# Fitting a nanobody to the strands and loops of argininosuccinate lyase

The surface this nanobody covers, on argininosuccinate lyase from Acidobacteriota, has two neighboring parts: a strand with exposed backbone and hydrophobic side chains, and a loop that mixes hydrophobic residues with aspartates. The binder's second complementarity-determining region (CDR2) runs along the strand, while its third (CDR3) lies mainly against the loop.

Target sequence: MRSIIKMALMALLTAGIFYLPGVTTAEVSAQAAQDFTVVNKTGIEIYALYVSPNTSDDWGDDILGADTLANNDELDIVFDRKEKATYWDIRIEDKDGNYIEWDKFNLRKISKITLFYKNRKPTAVVE

Starting nanobody: QVQLQESGGGLVQPGGSLTLSCAASGYPISDYAMGWFRQAPGKENEGVAAIGKSGIIMTYADSVKGRFTISRDNAKDTVYLRMNSLKPEDTAIYYCASGVSLSPRSDTALYWGQGTQVTVSS

The two are predicted to dock like this:
Amino acid sequence: MRSIIKMALMALLTAGIFYLPGVTTAEVSAQAAQDFTVVNKTGIEIYALYVSPNTSDDWGDDILGADTLANNDELDIVFDRKEKATYWDIRIEDKDGNYIEWDKFNLRKISKITLFYKNRKPTAVVE
Amino acid sequence: QVQLQESGGGLVQPGGSLTLSCAASGYPISDYAMGWFRQAPGKENEGVAAIGKSGIIMTYADSVKGRFTISRDNAKDTVYLRMNSLKPEDTAIYYCASGVSLSPRSDTALYWGQGTQVTVSS
Repeated sequence: MRSIIKMALMALLTAGIFYLPGVTTAEVSAQAAQDFTVVNKTGIEIYALYVSPNTSDDWGDDILGADTLANNDELDIVFDRKEKATYWDIRIEDKDGNYIEWDKFNLRKISKITLFYKNRKPTAVVE
Repeated sequence: QVQLQESGGGLVQPGGSLTLSCAASGYPISDYAMGWFRQAPGKENEGVAAIGKSGIIMTYADSVKGRFTISRDNAKDTVYLRMNSLKPEDTAIYYCASGVSLSPRSDTALYWGQGTQVTVSS
């Protein structure tokens, strides 16, 4: 029937024994390159663009300011080398303030995000 | 009234380096994205680099990526452009600007500096 019996009973007792020195590997500095390209293939002219850490409760600055990102255009985004966040969210707005959001991009593994909007469904392709 | 004062321009050989500075007065720059633009003789004004108001996010023109670095020190109301591996095609008047867009190909800004000449010549 259901796998209710596979409970956490055994997991709690093994945690202390497995603190072996070789279990955790320190991150290498390659993760400091959160830099990525955002590509607009939504068919929408983007009037506001936000990129914010997934852990933040604030979207921060509109990257575009008074400008826009036209359909089929792209923007390379470079991060301060001291920035450590791994997961990032993206929000776009049209001229009327309607918005679309994508969340939880792993920018330590992704160098390009292409945004699509088709049949009122937002999707993205990462590279 | 906001004033932007560029400095650090000059004559340099190909492959050389320069650092431009832009000191702002009349308001704190911490509320604005800042940028550098350049205009070469006979050419249109071109965005070079821009930096968001917190200093976390930057953009660069394709022609300068990997060679130029924009930075800001909001406590000093100053923006910098570190230029390495300079080429003759980098010869231009460089303008600091306030209230810029991070979008490529934008030349919108609230305030402009007077410009500083950079000449790359053997």

Residues are numbered sequentially along each chain, rather than by an antibody scheme. Every structure and every effect described here is a computed prediction, not a measurement. Each variant is made from the best design so far, called the parent, and is compared with it.

## The CDR3 serines and the CDR2 segment

The first variant combines S103W and S106D. In the parent, both serines rest against the target's Asp67 and hydrogen-bond to it. Predicted affinity following these edits turns out far lower. No reliable binding pose emerges. A bulky tryptophan may crowd the loop, and a new aspartate may repel Asp67, but the two effects cannot be separated.

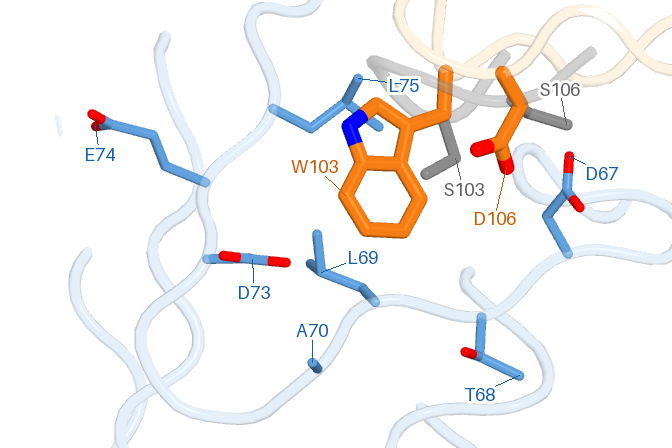
S103W and S106D near target Asp67, Asp73 and Leu75, with old side chains in gray, new ones in orange and target residues in blue. Here and below, any dashes link polar atoms that lie close in one sampled model; the description keeps to bonds found in a majority of the models.

In CDR2, G55L replaces a glycine that grazes target Asp80, and T59K replaces a threonine lying against target Leu75. This variant should bind far less tightly than the parent. Its placement is uncertain. Position 55 may need glycine's backbone freedom, or a charged lysine may sit poorly beside leucine.

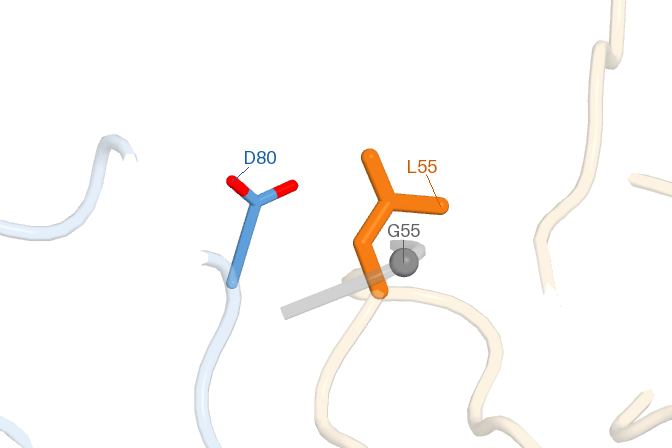
G55L beside target Asp80, with the variant laid onto the parent's pose.

The next pair is G52E and S101G. Binder Gly52 only brushes target Asp61, while Ser101 hydrogen-bonds to the backbone of target Leu64 and contacts Asp67. With both edits installed, the nanobody is predicted to be a superior binder, and it becomes the parent.

Gly101 now lightly touches target Ile63, Leu64 and Asp67. Binder Thr108 gains a hydrogen bond to Asp67, while Met58 loses its contact with target Phe79. Glu52 sits near the like charge of target Asp61, normally a liability, so the contacts do not readily explain the gain. Perhaps glycine lets CDR3 settle more comfortably.

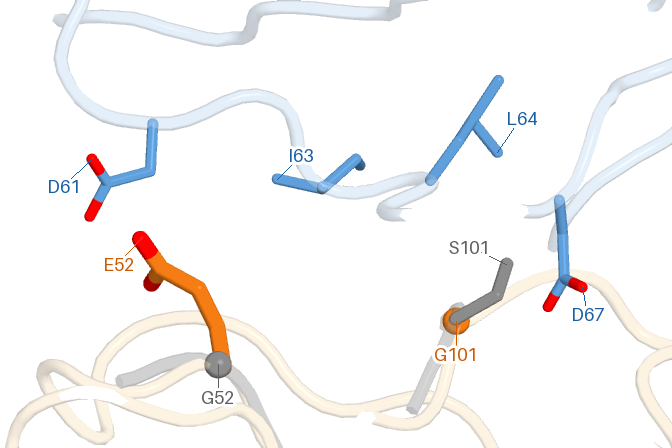
S101G and G52E with target Asp61, Ile63, Leu64 and Asp67.

## CDR3 between the target's loop and strand

L102M and S103D change adjacent residues. Leu102 shares a backbone hydrogen bond with target Ile63, and Ser103 lies against target Asp67. Against the target, the pair makes for a much worse binder in the prediction. There is no dependable pose to inspect. Methionine can in principle keep a backbone bond, so repulsion between the new aspartate and Asp67 is an appealing explanation, though either edit could be responsible.

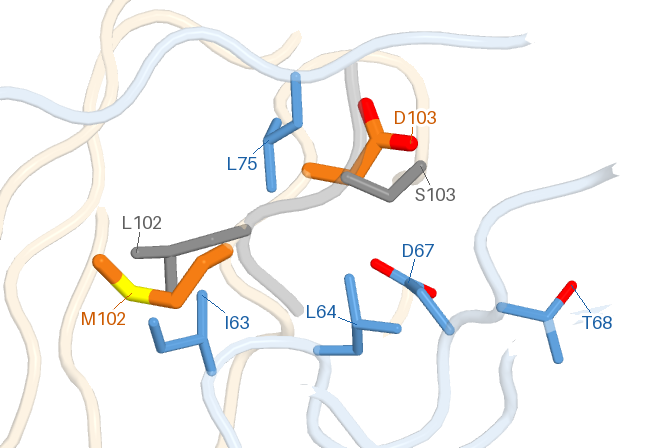
L102M and S103D with target Ile63, Leu64, Asp67 and Leu75.

S103H alone replaces the same serine beside target Asp67. After this edit, the binder is expected to hold on about as tightly as the parent, which is kept. His103 hydrogen-bonds to target Asp73. The position seems to accept a moderately larger polar side chain, but a new hydrogen bond need not be a net gain, since both partners give up bonds to water.

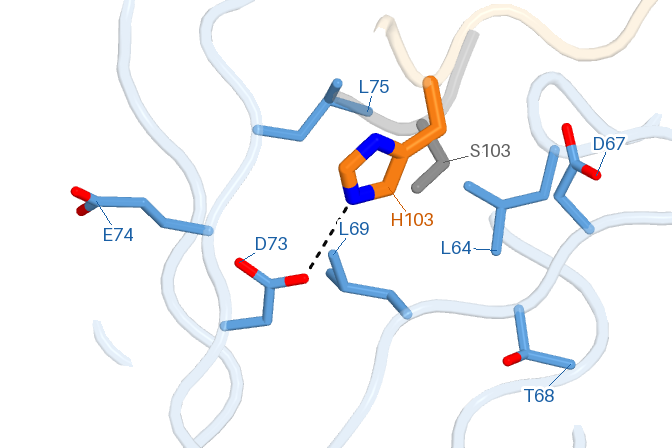
S103H with target Asp67, Asp73 and Leu75.

T59P and P104L alter two residues that both lean on target Leu75. The binder bearing them is predicted to underperform the parent by a wide margin. It cannot be placed with confidence. Proline lacks a backbone amide hydrogen and could disrupt the CDR2 strand, while removing a proline could loosen CDR3.

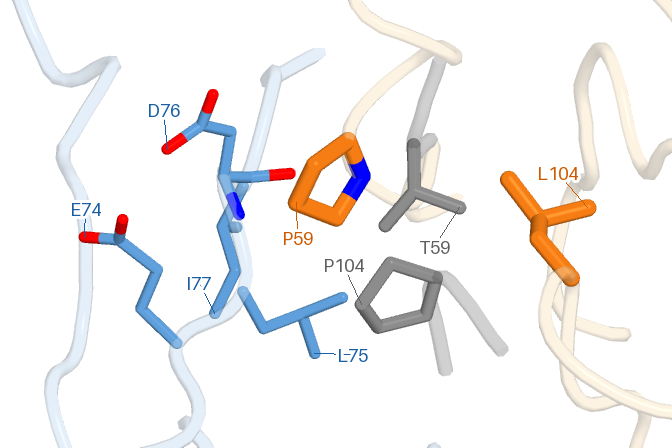
T59P and P104L near target Leu75, Asp76 and Ile77, with the variant laid onto the parent's pose.

R105Y replaces an arginine that forms a salt bridge with target Asp73. Computed affinity following this edit is far lower. No trustworthy pose results. The likely cost is the loss of a positive charge facing an acidic surface, a poor fit for the rigid ring, or both.

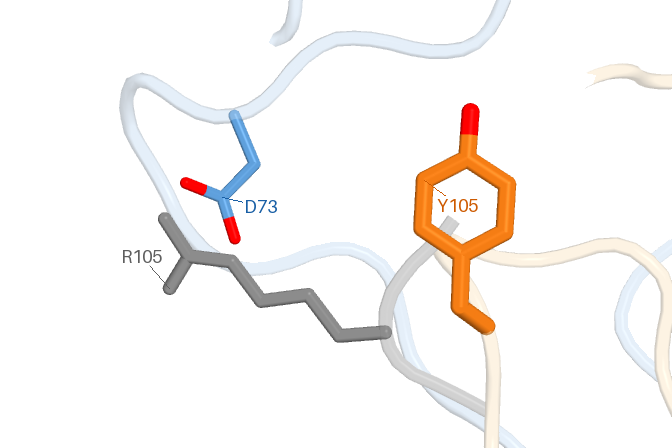
R105Y beside target Asp73.

R105K changes that same arginine, together with T108H at the threonine that hydrogen-bonds to target Asp67. This variant should bind more tightly than the parent, and both edits are carried forward. Lys105 keeps the salt bridge to target Asp73, and His108 settles against target Ala66 in place of the threonine's hydrogen bond. Preserving the charge while adding a ring against the loop plausibly helps, although neither edit can take the credit alone.

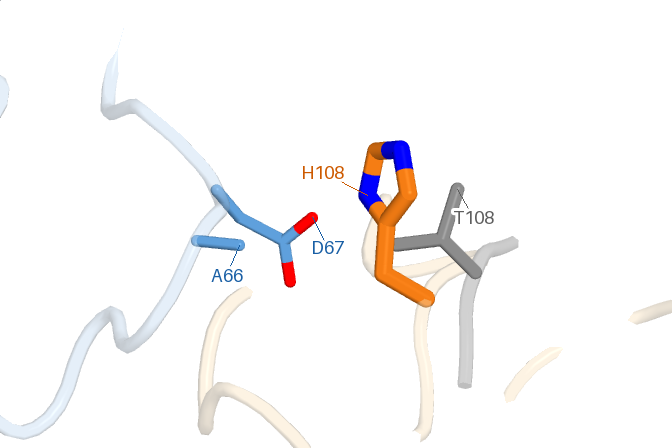
T108H with target Ala66 and Asp67.

K105Y now replaces the lysine paired with target Asp73. With tyrosine installed, the nanobody is modelled as a far inferior binder. Tyr105 still lies against Asp73 but cannot form a salt bridge. The same result in two parents suggests that a neutral aromatic ring is no substitute for a flexible, positive side chain here.

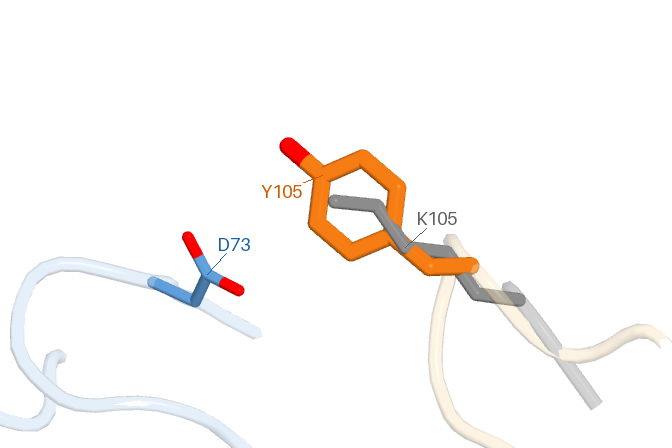
K105Y beside target Asp73.

P104L, this time alone, replaces the proline resting on target Leu75. It makes for essentially unchanged predicted binding, and the parent stays. Leu104 has no consistent target contact, and its neighbors rearrange. Binder Thr59 trades Leu75 for a hydrogen bond to the backbone of target Asp76. Ser103 gains a hydrogen bond to target Asp67 as Ser106 loses one, and Lys105 leaves its salt bridge to lie against Asp67.

That particular salt bridge therefore seems dispensable while the lysine remains. The result also points toward T59P as the problem in the earlier pair, although the parent has changed since then.

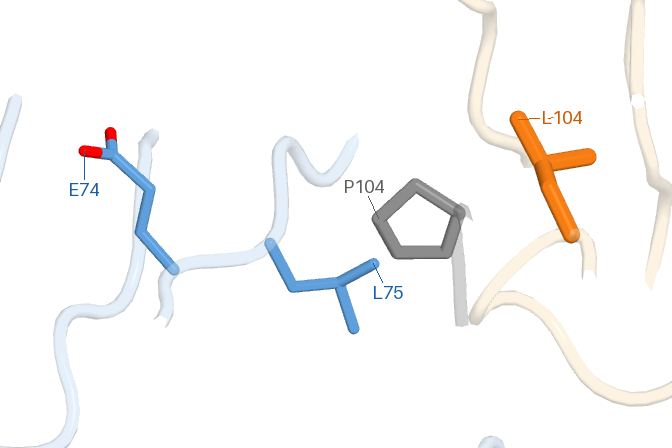
P104L with target Glu74 and Leu75.

## CDR2 along the strand, CDR3 along the loop

I56Y and S106P touch both halves of the interface. Ile56 makes a backbone hydrogen bond with target Asp80 and contacts Glu83, while Ser106 hydrogen-bonds to target Asp67. After these edits, the binder is expected to hold on far more loosely than the parent. Its pose is unresolved. Proline removes a hydroxyl and restricts the backbone, and tyrosine adds bulk, so either could be at fault.

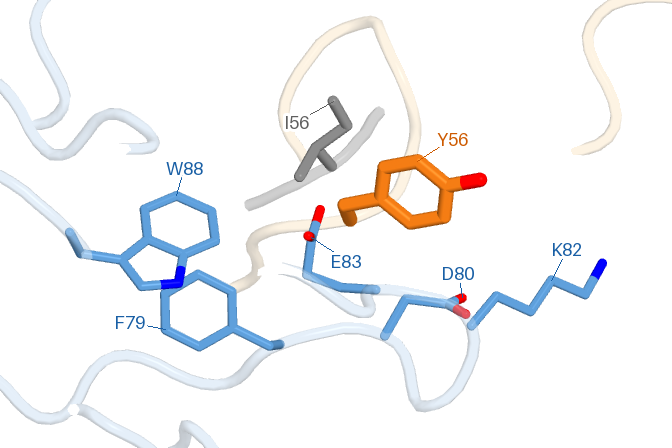
I56Y with target Asp80, Glu83 and Trp88.

I57L moves the branch point of a side chain that nestles against target Val51 and Phe79. The binder bearing it is predicted to outperform the parent, and takes its place. Leu57 keeps both contacts and also reaches target Ile77, while binder His108 gains contact with target Asp67. This single edit changes neither charge nor size, so a better shape match to the hydrophobic patch is the likely reason.

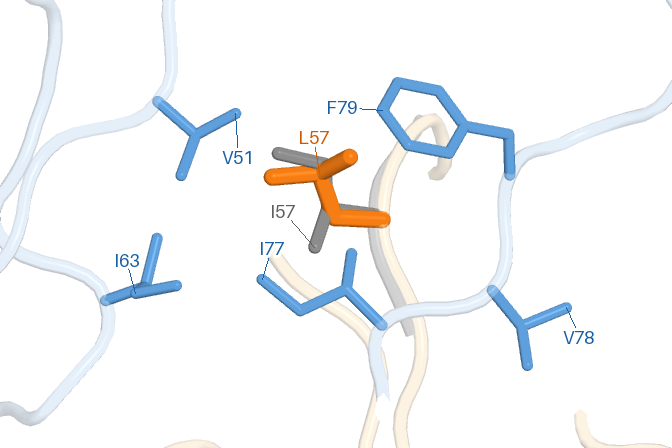
I57L with target Val51, Ile77 and Phe79.

G55Y and G101F put aromatic rings on two glycines. Gly55 skims target Asp80, and Gly101 skims target Ile63, Leu64, Gly65 and Asp67. Predicted affinity following the pair turns out far lower. No convincing pose is found. Light contact need not mean spare room, and one or both sites may depend on glycine's small size or flexibility.

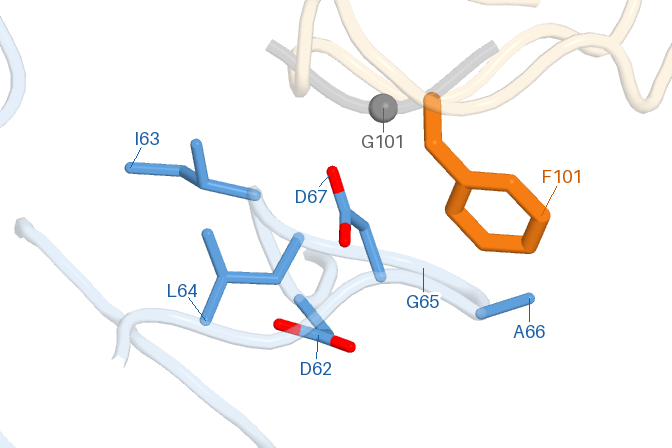
G101F along the target loop from Asp62 to Asp67.

L57H replaces the leucine lying among target Val51, Ile77 and Phe79. This variant should bind much less tightly than the parent. Its contacts cannot be read reliably, but histidine's polar nitrogens would probably find few partners among those side chains. That fits the preference for leucine and isoleucine here.

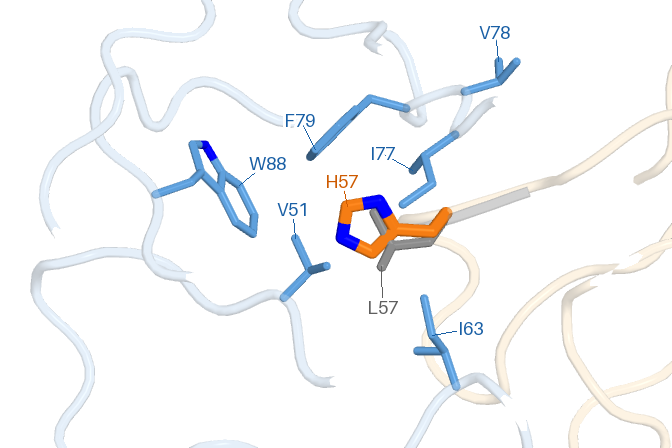
L57H near target Val51, Ile77 and Phe79, with the variant laid onto the parent's pose.

K53Y comes paired with L102I. Lys53 forms a salt bridge with target Asp61, and Leu102 meets target Ile63 through both packing and a backbone hydrogen bond. With these edits installed, the nanobody is expected to prove a much inferior binder. It has no well-defined pose. Losing the charge pair may matter, as may isoleucine's branching next to a hydrogen-bonded backbone.

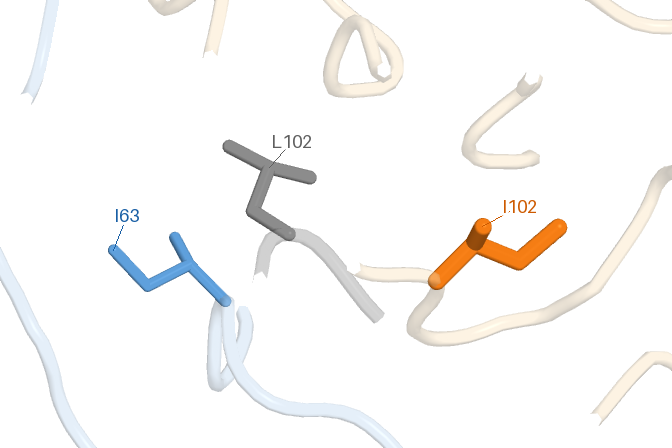
L102I beside target Ile63, with the variant laid onto the parent's pose.

## The interface around target Asp80 and Asp67

I56Y is now combined with H108R. Ile56 has its backbone bond to target Asp80 and its contact with Glu83, while His108 rests on target Ala66 and Asp67 and hydrogen-bonds to the latter. Against the target, the pair is computed to make a far worse binder.

Tyr56 keeps the backbone bond, adds a hydrogen bond to the backbone of target Val51 and meets Trp88. Arg108 hydrogen-bonds to the backbone of target Ala66. However, binder Met58 loses its packing against target Phe79 and Asp80. The new contacts may come at the expense of the fit along the strand, though the loss of histidine could also contribute.

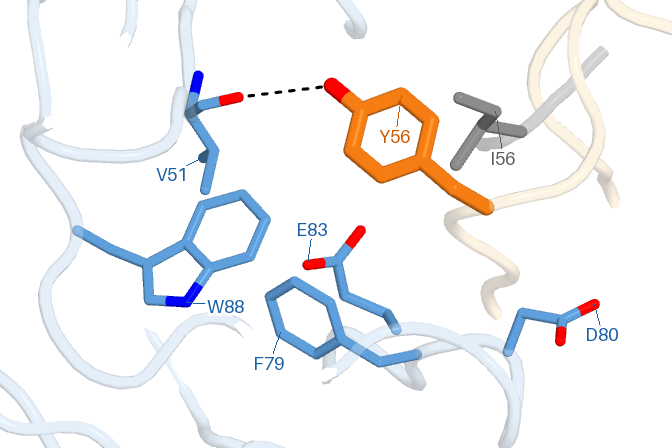
I56Y with target Val51, Phe79, Asp80 and Trp88.

S103A and D107E both lie in CDR3. Ser103 now only grazes target Leu64, Asp67, Thr68 and Leu75, and Asp107 sits near the like charge of target Asp67. After these edits, the binder should hold on about as tightly as the parent, which is retained. Ala103 stays in faint contact, and Glu107 has no steady partner. Binder Leu57 gains contact with target Ile63, Lys105 shifts from its salt bridge to target Asp67, and Ser106 loses its hydrogen bond. Reduced repulsion and new packing may offset the lost polar contacts.

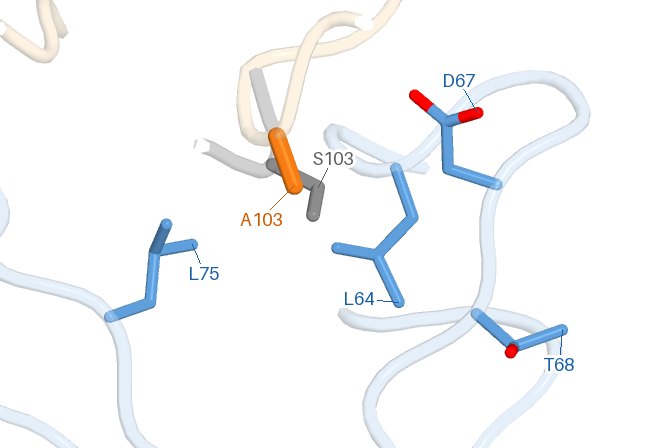
S103A with target Leu64, Asp67, Thr68 and Leu75.

I56K puts a positive charge on the residue that bonds to the backbone of target Asp80 and touches Glu83. The binder bearing it is predicted to underperform the parent. Lys56 keeps the backbone bond and lies against target Trp88, forming no salt bridge with either acid. Binder Met58 loses its packing against target Phe79, as does His108 against target Asp67. As with tyrosine, reaching toward Trp88 may unsettle the neighboring fit.

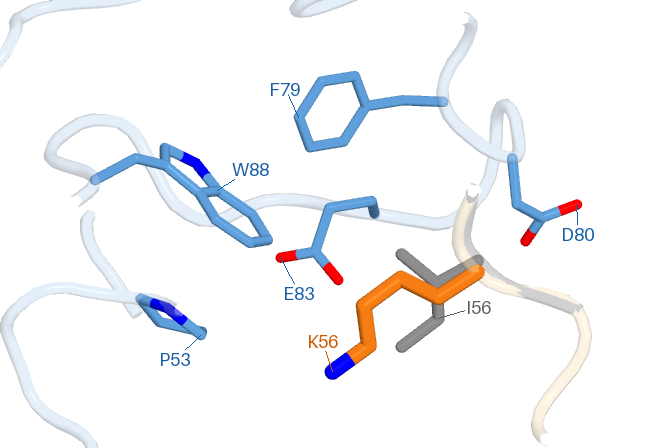
I56K with target Phe79, Asp80, Glu83 and Trp88.

## The interface as a whole

The best design carries G52E, I57L, S101G, R105K and T108H, and is predicted to bind far more tightly than the starting nanobody.

Final sequence: QVQLQESGGGLVQPGGSLTLSCAASGYPISDYAMGWFRQAPGKENEGVAAIEKSGILMTYADSVKGRFTISRDNAKDTVYLRMNSLKPEDTAIYYCASGVGLSPKSDHALYWGQGTQVTVSS

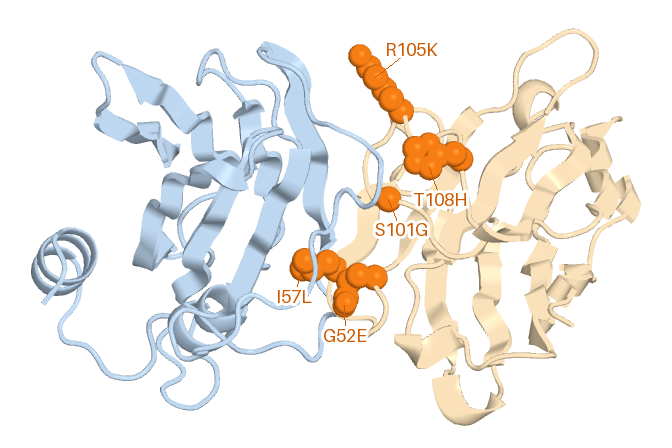
The whole final complex, with the target in pale blue, the binder in pale orange and the side chains that differ from the start as orange spheres.

Along the strand, the predictions favor a binder whose Ile56 and Met58 make backbone hydrogen bonds with target Asp80 and Val78. Between them, position 57 does best with an aliphatic side chain, leucine above isoleucine, against target Val51, Ile77 and Phe79. Binder Thr59 and Tyr60 extend the packing, and Lys53 and Lys65 pair with target Asp61 and Asp76, though none of these four is tested alone.

In CDR3, the favored arrangement has Leu102 bonded to the backbone of target Ile63, a flexible positive residue at 105 near target Asp73, and Ser106 and His108 hydrogen-bonding to target Asp67. Binder positions 103, 104 and 107 tolerate some change without predicted gain.

The predictions disfavor histidine at binder position 57, tyrosine at 105 and lysine at 56. With less certainty, because the edits come in pairs, they also argue against bulky replacements for Gly55, Ile56 and Gly101, proline at 59 or 106, and new aspartates facing the target's Asp67.